The binder covers a patch of beta strands, with neighbouring loops and a short helix, on an LtfC/p132/Gp6 beta-sandwich domain-containing protein from Nocardia. It is a nanobody, numbered here sequentially along the chain. All structures and binding effects below are predictions, not measurements.

Target sequence: MVDYLGYRPNKSTIILSRSAAFTQRFEVTGTPLPNGTTSWIDIYDSDDELLTTWTATTISGTVVDYLIEPQHTEDVAVRTHANYNLYLNYPGTRLPYCWFRGPIVRE

Starting nanobody: QVQLVESGGGLVQAEGSLRLSCLVSGDIISTASLGWYRQAPGKQREFVARINIAGITYYADSVRGRFTISKDNSKKTLYLQMGSLQPEDTAVYYCRLFYLLSYWGQGTQVTVSS

The nanobody's CDR3 loop lies along the target's Leu50 to Trp54 and reaches His72 in the helix. CDR1 meets target Thr53, while CDR2 covers Trp40, Leu50, Arg94 and Pro96. Each round mutates the best design so far, called the reference. Mutated positions always belong to the binder.

## Round 1: Positions 33, 53 and 55

How do Ser33 to Gln, Ile53 to Trp and Gly55 to Asp affect binding?

Result: Predicted binding suffers badly. Ser33 originally hydrogen-bonds to target Thr53, and Ile53 rests against target Trp40. The variant has no reliable pose. All the replacements are larger, so crowding is plausible.

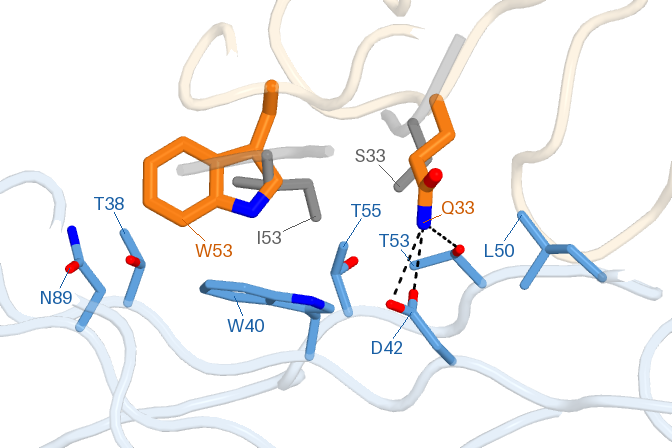
Ser33 to Gln and Ile53 to Trp near target Trp40 and Thr53, with old side chains gray, new ones orange and target residues blue. The close-ups each come from a single predicted structure, whose polar contacts are dashed; the description keeps to bonds found in a majority of the models.

## Round 2: Positions 100 and 101

True or false: Leu100 to Ser with Leu101 to Pro boosts affinity.

Result: False; predicted affinity falls. Ser100 hydrogen-bonds to target His72 but loses leucine's contact with Trp54, and binder Phe98 takes over the backbone pairing with target Thr53. Pro101, which has no backbone NH, loses the bond to target Thr52.

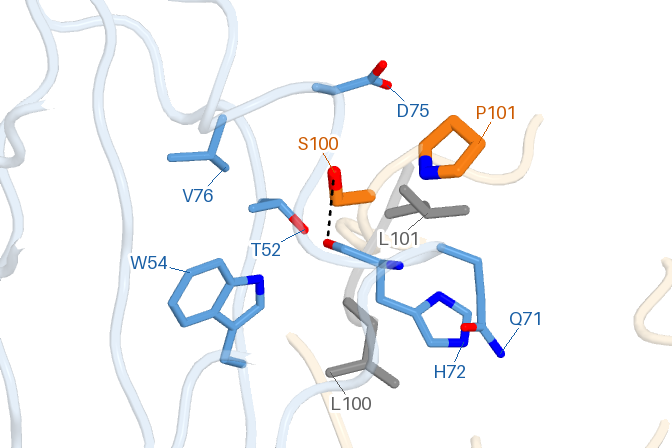
Leu100 to Ser and Leu101 to Pro near target Thr52 and His72, with the old binder laid onto the new pose.

## Round 3: Positions 53 and 98

Should Ile53 to Val with Phe98 to Tyr bind worse than the reference?

Result: No, it should bind about the same. Valine still meets target Trp40, and tyrosine covers target Leu50, Leu51 and Thr52 as phenylalanine does. The reference stays.

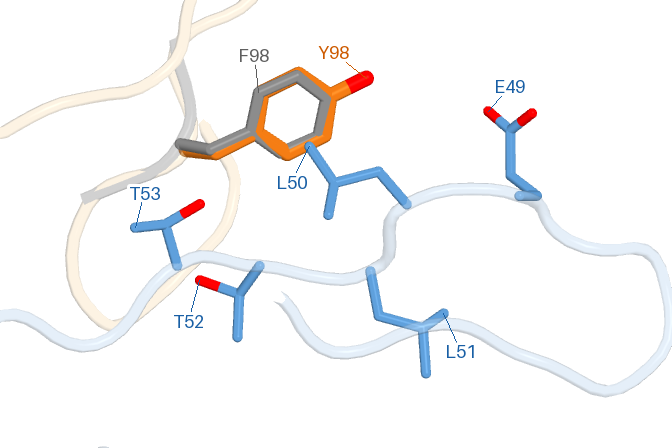
Phe98 to Tyr beside target Leu50, Leu51 and Thr52.

## Round 4: Positions 98 and 101

Do Phe98 to His and Leu101 to Arg leave binding intact?

Result: No, they are predicted to impair it severely. His98 trades packing against target Leu51 for a backbone-directed hydrogen bond. Arg101 only grazes target Thr52 and His72, and binder Ser33 loses its bond to Thr53. New polar contacts with target Glu49 and Arg94 apparently cannot compensate.

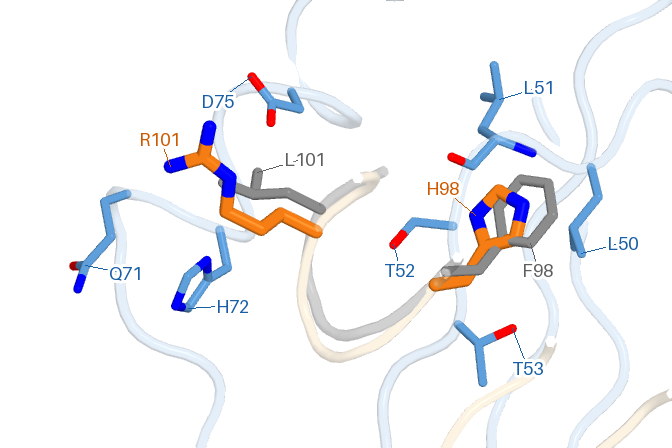
Phe98 to His and Leu101 to Arg near target Leu51, Thr52 and His72.

## Round 5: Position 98

What is the expected outcome of Phe98 to Met?

Result: Binding is likely far weaker. Methionine keeps target Leu50 and Thr52 but loses Leu51, although binder Arg96 gains a bond to the Leu50 backbone. A flexible chain may cover this strand less well than a flat ring.

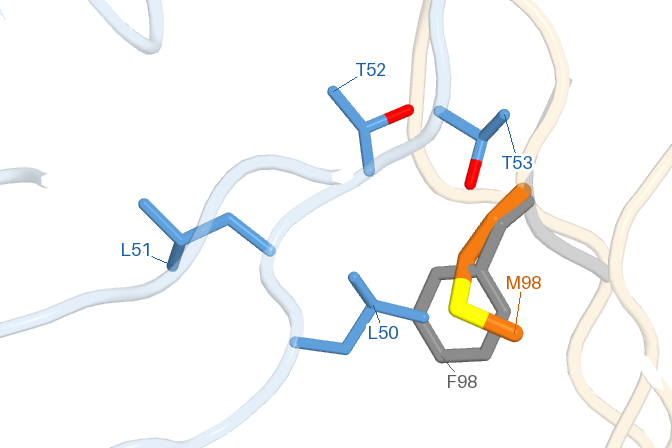
Phe98 to Met beside target Leu50, Leu51 and Thr52.

## Round 6: Positions 33 and 53

Suppose we make Ser33 to Asn and Ile53 to Leu. Is the binder poorer?

Result: No, it is predicted to be better, and becomes the reference. Asparagine's amide keeps the bond to target Thr53 and adds one to Asp42, while the residue also contacts Leu50. Leu53 stays against target Trp40, and binder Gly55 gains a backbone bond to target Arg94. Neither mutation is tested alone.

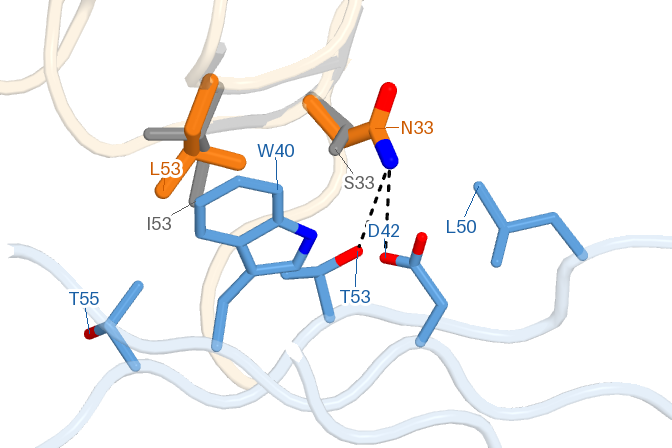
Ser33 to Asn and Ile53 to Leu near target Trp40, Asp42 and Thr53.

## Round 7: Positions 56, 98 and 100

What do Ile56 to Met, Phe98 to Gln and Leu100 to Thr do to binding?

Result: Predicted binding drops sharply, with no dependable pose. The original hydrophobic side chains cover target Arg94 and Pro96, Leu50 to Thr52, and Trp54 and His72, respectively. Disturbing them together may remove too much support.

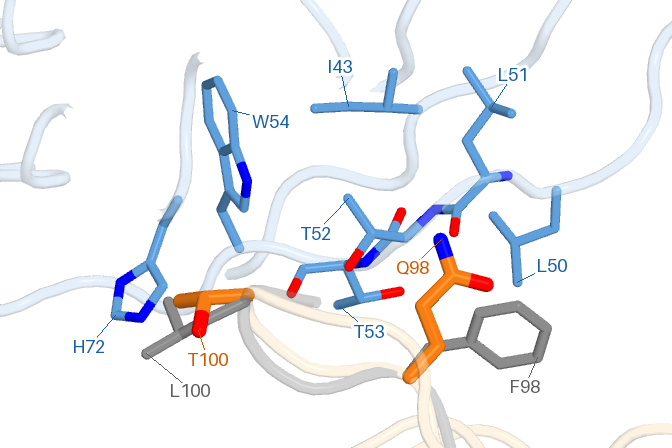
Leu100 to Thr and Phe98 to Gln near target Leu51 and Trp54, with the variant laid onto the earlier pose.

## Round 8: Position 100

True or false: Leu100 to Gln raises affinity.

Result: True, predicted affinity rises, making this the reference. Glutamine preserves the bonds to target Thr52 and Thr53 and the His72 contact, and adds hydrogen bonds to Trp54 and the Thr55 backbone. Its length and amide tip seem suited to the strand's edge. Binder Tyr99 now lies against target Thr55, and Asn33 shifts its packing from Leu50 to Thr53.

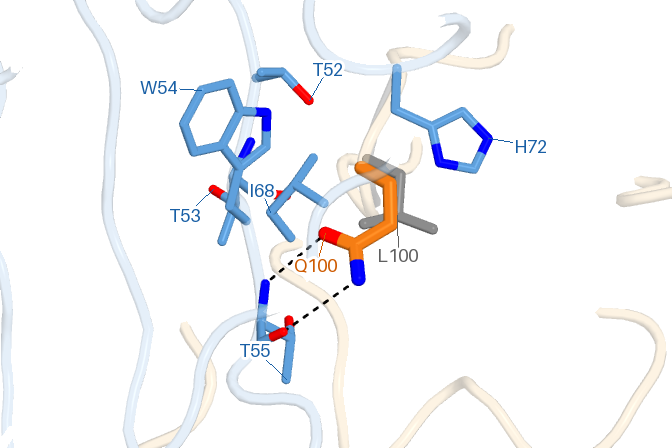
Leu100 to Gln beside target Trp54, Thr55 and His72.

## Round 9: Positions 96 and 99

Should we expect weaker binding from Arg96 to Met with Tyr99 to Thr?

Result: Yes, much weaker, and the pose becomes uncertain. Threonine may be too short to replace tyrosine against target Thr55. Binder Arg96 only brushes target Leu50 and Leu51, so its contacts explain little.

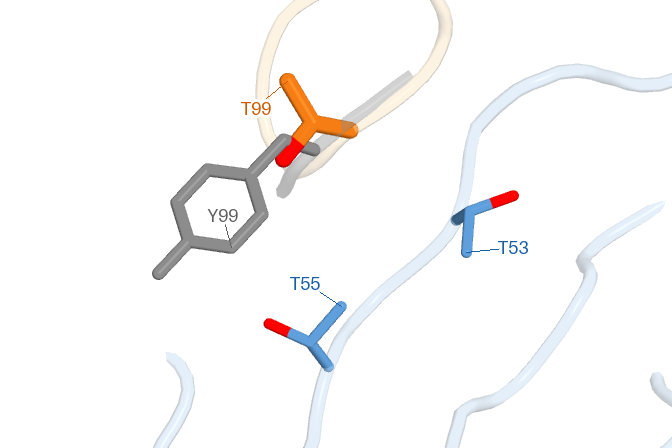
Tyr99 to Thr near target Thr53 and Thr55.

## Round 10: Positions 50, 99 and 101

Does binding survive Arg50 to Tyr, Tyr99 to Trp and Leu101 to Ile?

Result: No, it is predicted to deteriorate greatly, with no trustworthy pose. The original residues meet target Leu50, Thr55 and His72, respectively. New rings or altered branching may fit poorly, but the effects cannot be separated.

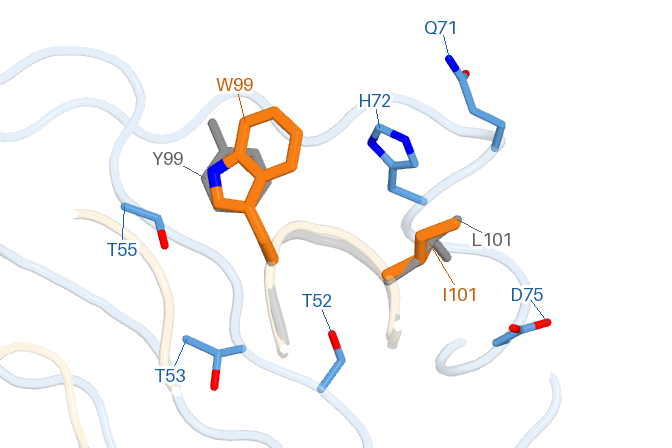
Leu101 to Ile and Tyr99 to Trp near target Thr55 and His72, with the variant laid onto the earlier pose.

## Round 11: Positions 31, 55 and 101

What should we expect from Thr31 to Leu, Gly55 to Arg and Leu101 to Met?

Result: Binding likely improves, and all these mutations carry forward. Leu31 keeps its backbone bond to target Thr55 and adds packing there. Arg55 retains the backbone bond to target Arg94, and Met101 the contacts with Thr52 and His72. The added packing may help, though no variant isolates it.

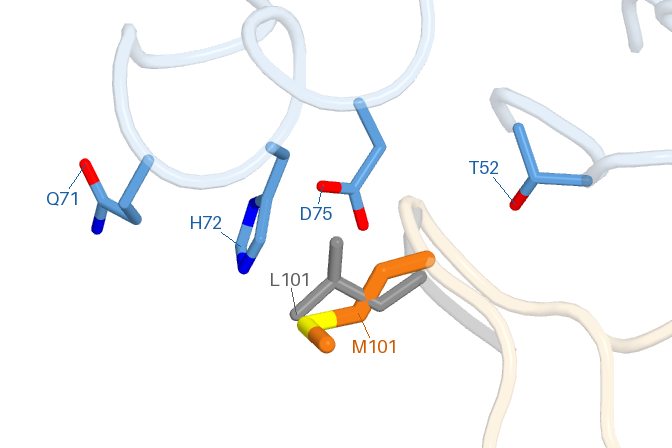
Leu101 to Met near target Thr52 and His72.

## Round 12: Positions 31, 98 and 100

Would Leu31 to Phe, Phe98 to Tyr and Gln100 to Asp make a poorer binder?

Result: Yes, a far poorer one in the prediction. Phe31 loses the packing against target Thr55, and Tyr98 lacks the reference's contact with Thr53. The shorter, charged Asp100 no longer engages target Trp54 or Thr55.

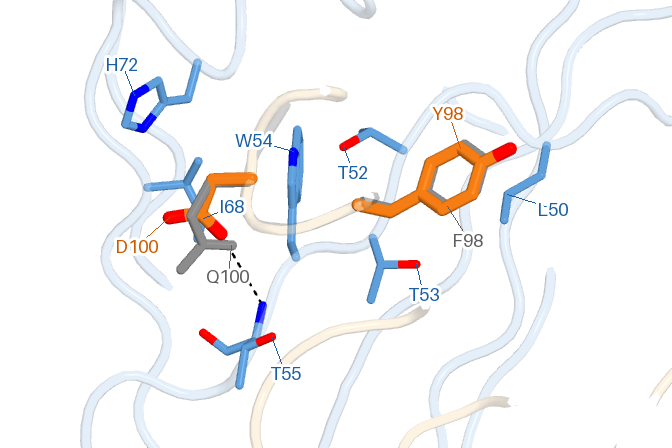
Gln100 to Asp and Phe98 to Tyr near target Thr53, Trp54 and Thr55.

## Round 13: Positions 33 and 100

How does binding respond to Asn33 to Ser and Gln100 to Leu?

Result: Predicted binding falls steeply. Restoring these starting residues removes the bonds to target Asp42, Trp54 and the Thr55 backbone. Binder Leu31 and Tyr99 also lose their packing against Thr55, suggesting that the amides help seat their neighbours.

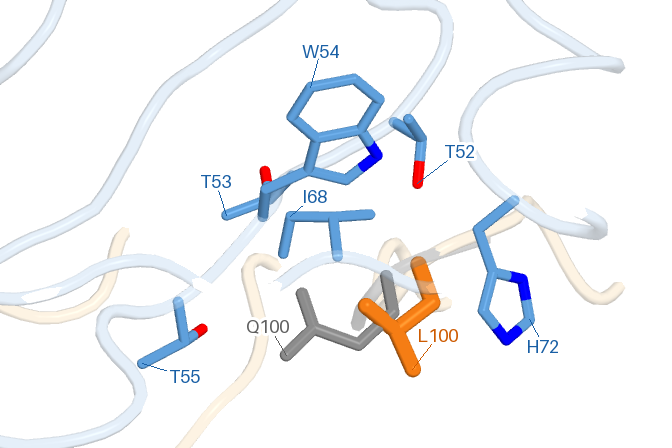
Gln100 to Leu beside target Trp54 and Thr55.

## Round 14: Positions 53, 56 and 96

True or false: Leu53 to Phe, Ile56 to Arg and Arg96 to Asn strengthen binding.

Result: False; computed affinity plunges, and no convincing pose emerges. Phe53 may crowd target Trp40, while Arg56 would put positive charge where isoleucine meets target Arg94 and Pro96.

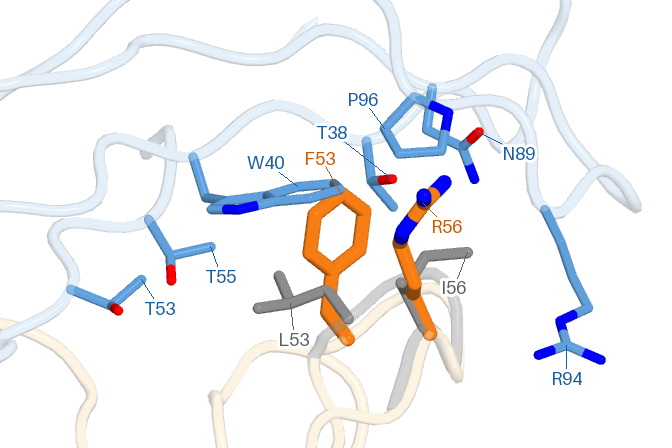
Leu53 to Phe and Ile56 to Arg near target Trp40, Arg94 and Pro96, with the variant laid onto the earlier pose.

## Round 15: Position 50

Should Arg50 to Val bind worse than the reference?

Result: Yes, it is expected to bind far worse. Arginine lies against target Leu50, whereas valine makes no stable contact. The pose shifts and binder Ala54 leaves target Trp40, suggesting that the long side chain helps position CDR2.

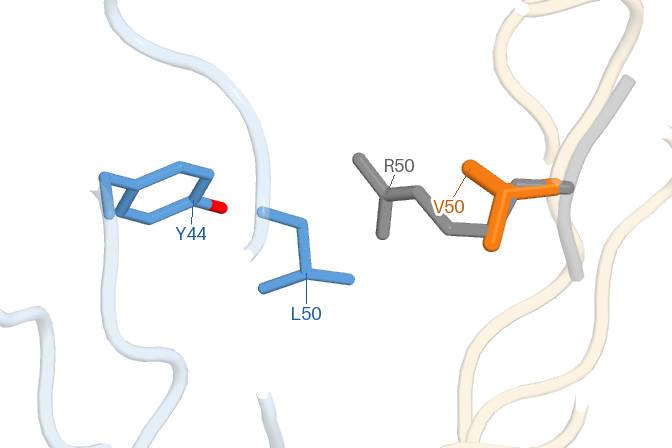
Arg50 to Val near target Tyr44 and Leu50.

## Round 16: Positions 54, 55 and 101

Do Ala54 to Phe, Arg55 to Gln and Met101 to Ser preserve binding?

Result: No, the predicted loss is large. Phe54 keeps target Trp40 and reaches Thr38 and Asn89 but leaves Pro96. Gln55 loses the bond to target Arg94, and binder Ile56 loses its packing, so the ring may displace CDR2. Ser101 swaps packing against target His72 for a hydrogen bond.

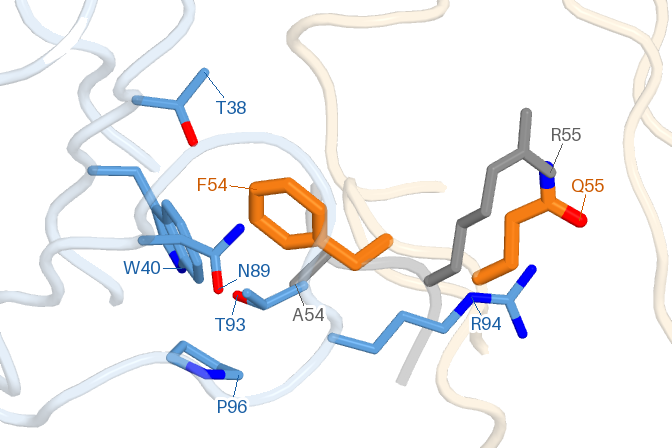
Ala54 to Phe and Arg55 to Gln near target Trp40, Arg94 and Pro96.

## Round 17: Positions 55 and 98

What is the outlook for Arg55 to Ser with Phe98 to Asn?

Result: Binding is likely comparable, so the reference stays. Ser55 keeps the backbone bond to target Arg94. Asn98 gives up target Leu50 and Leu51, and binder Gln100 loses its bond to Thr52. Binder Arg96 now hydrogen-bonds to both leucines' backbones, perhaps compensating more fully than it does with Met98.

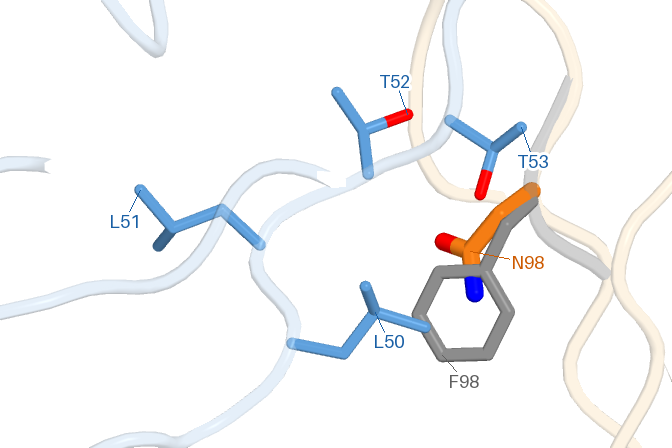
Phe98 to Asn beside target Leu50 to Thr53.

## Round 18: Positions 33, 98 and 99

With Asn33 to Tyr, Phe98 to Trp and Tyr99 to Trp, is the binder poorer?

Result: Yes, it is predicted to be much poorer, without a credible pose. The amide that bridges target Asp42 and Thr53 is gone, and the larger rings may overcrowd the strand.

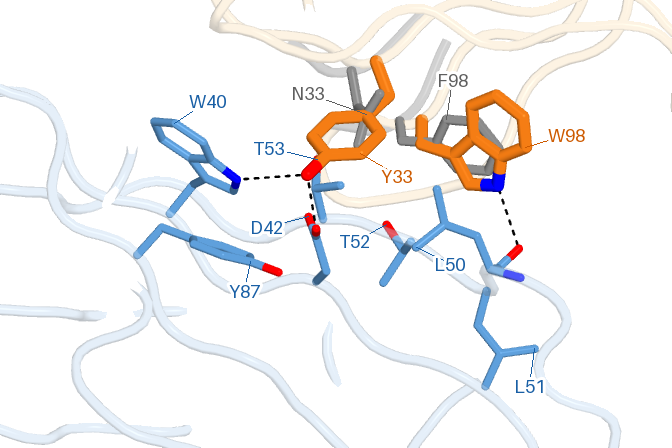
Asn33 to Tyr and Phe98 to Trp near target Asp42, Leu50 and Thr53.

## What this target wants

The best design comes from round 11, combining Thr31 to Leu, Ser33 to Asn, Ile53 to Leu, Gly55 to Arg, Leu100 to Gln and Leu101 to Met. It has a confidently modelled interface and is predicted to bind far better than the start.

Final nanobody: QVQLVESGGGLVQAEGSLRLSCLVSGDIISLANLGWYRQAPGKQREFVARINLARITYYADSVRGRFTISKDNSKKTLYLQMGSLQPEDTAVYYCRLFYQMSYWGQGTQVTVSS

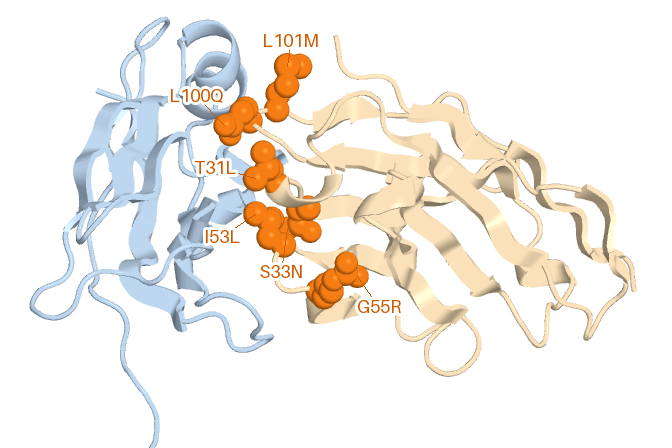
The final complex, with the target pale blue, the binder pale orange and side chains that differ from the start as orange spheres.

The predictions favor a binder that follows the target's Leu50 to Thr55 stretch, with amides at binder positions 33 and 100. Asn33 links target Asp42 and Thr53, while Gln100 pairs with the strand and reaches Trp54 and Thr55. Around them, Leu31 and Tyr99 cover target Thr55, and leucine or methionine at 101 meets His72. Phenylalanine suits 98, although tyrosine and asparagine are each tolerated in one combination.

In CDR2, the predictions favor the long Arg50 against target Leu50 and modest aliphatic side chains at 53, 54 and 56 against Trp40, Arg94 and Pro96. Position 55 bonds through its backbone and allows some variety.

The clearest mutations to avoid are Arg50 to Val and Phe98 to Met, each sharply unfavorable alone. Larger rings at 33, 53, 54 or 99, and shorter polar residues at 100, also fare poorly in the predictions, though they are only tested alongside other mutations.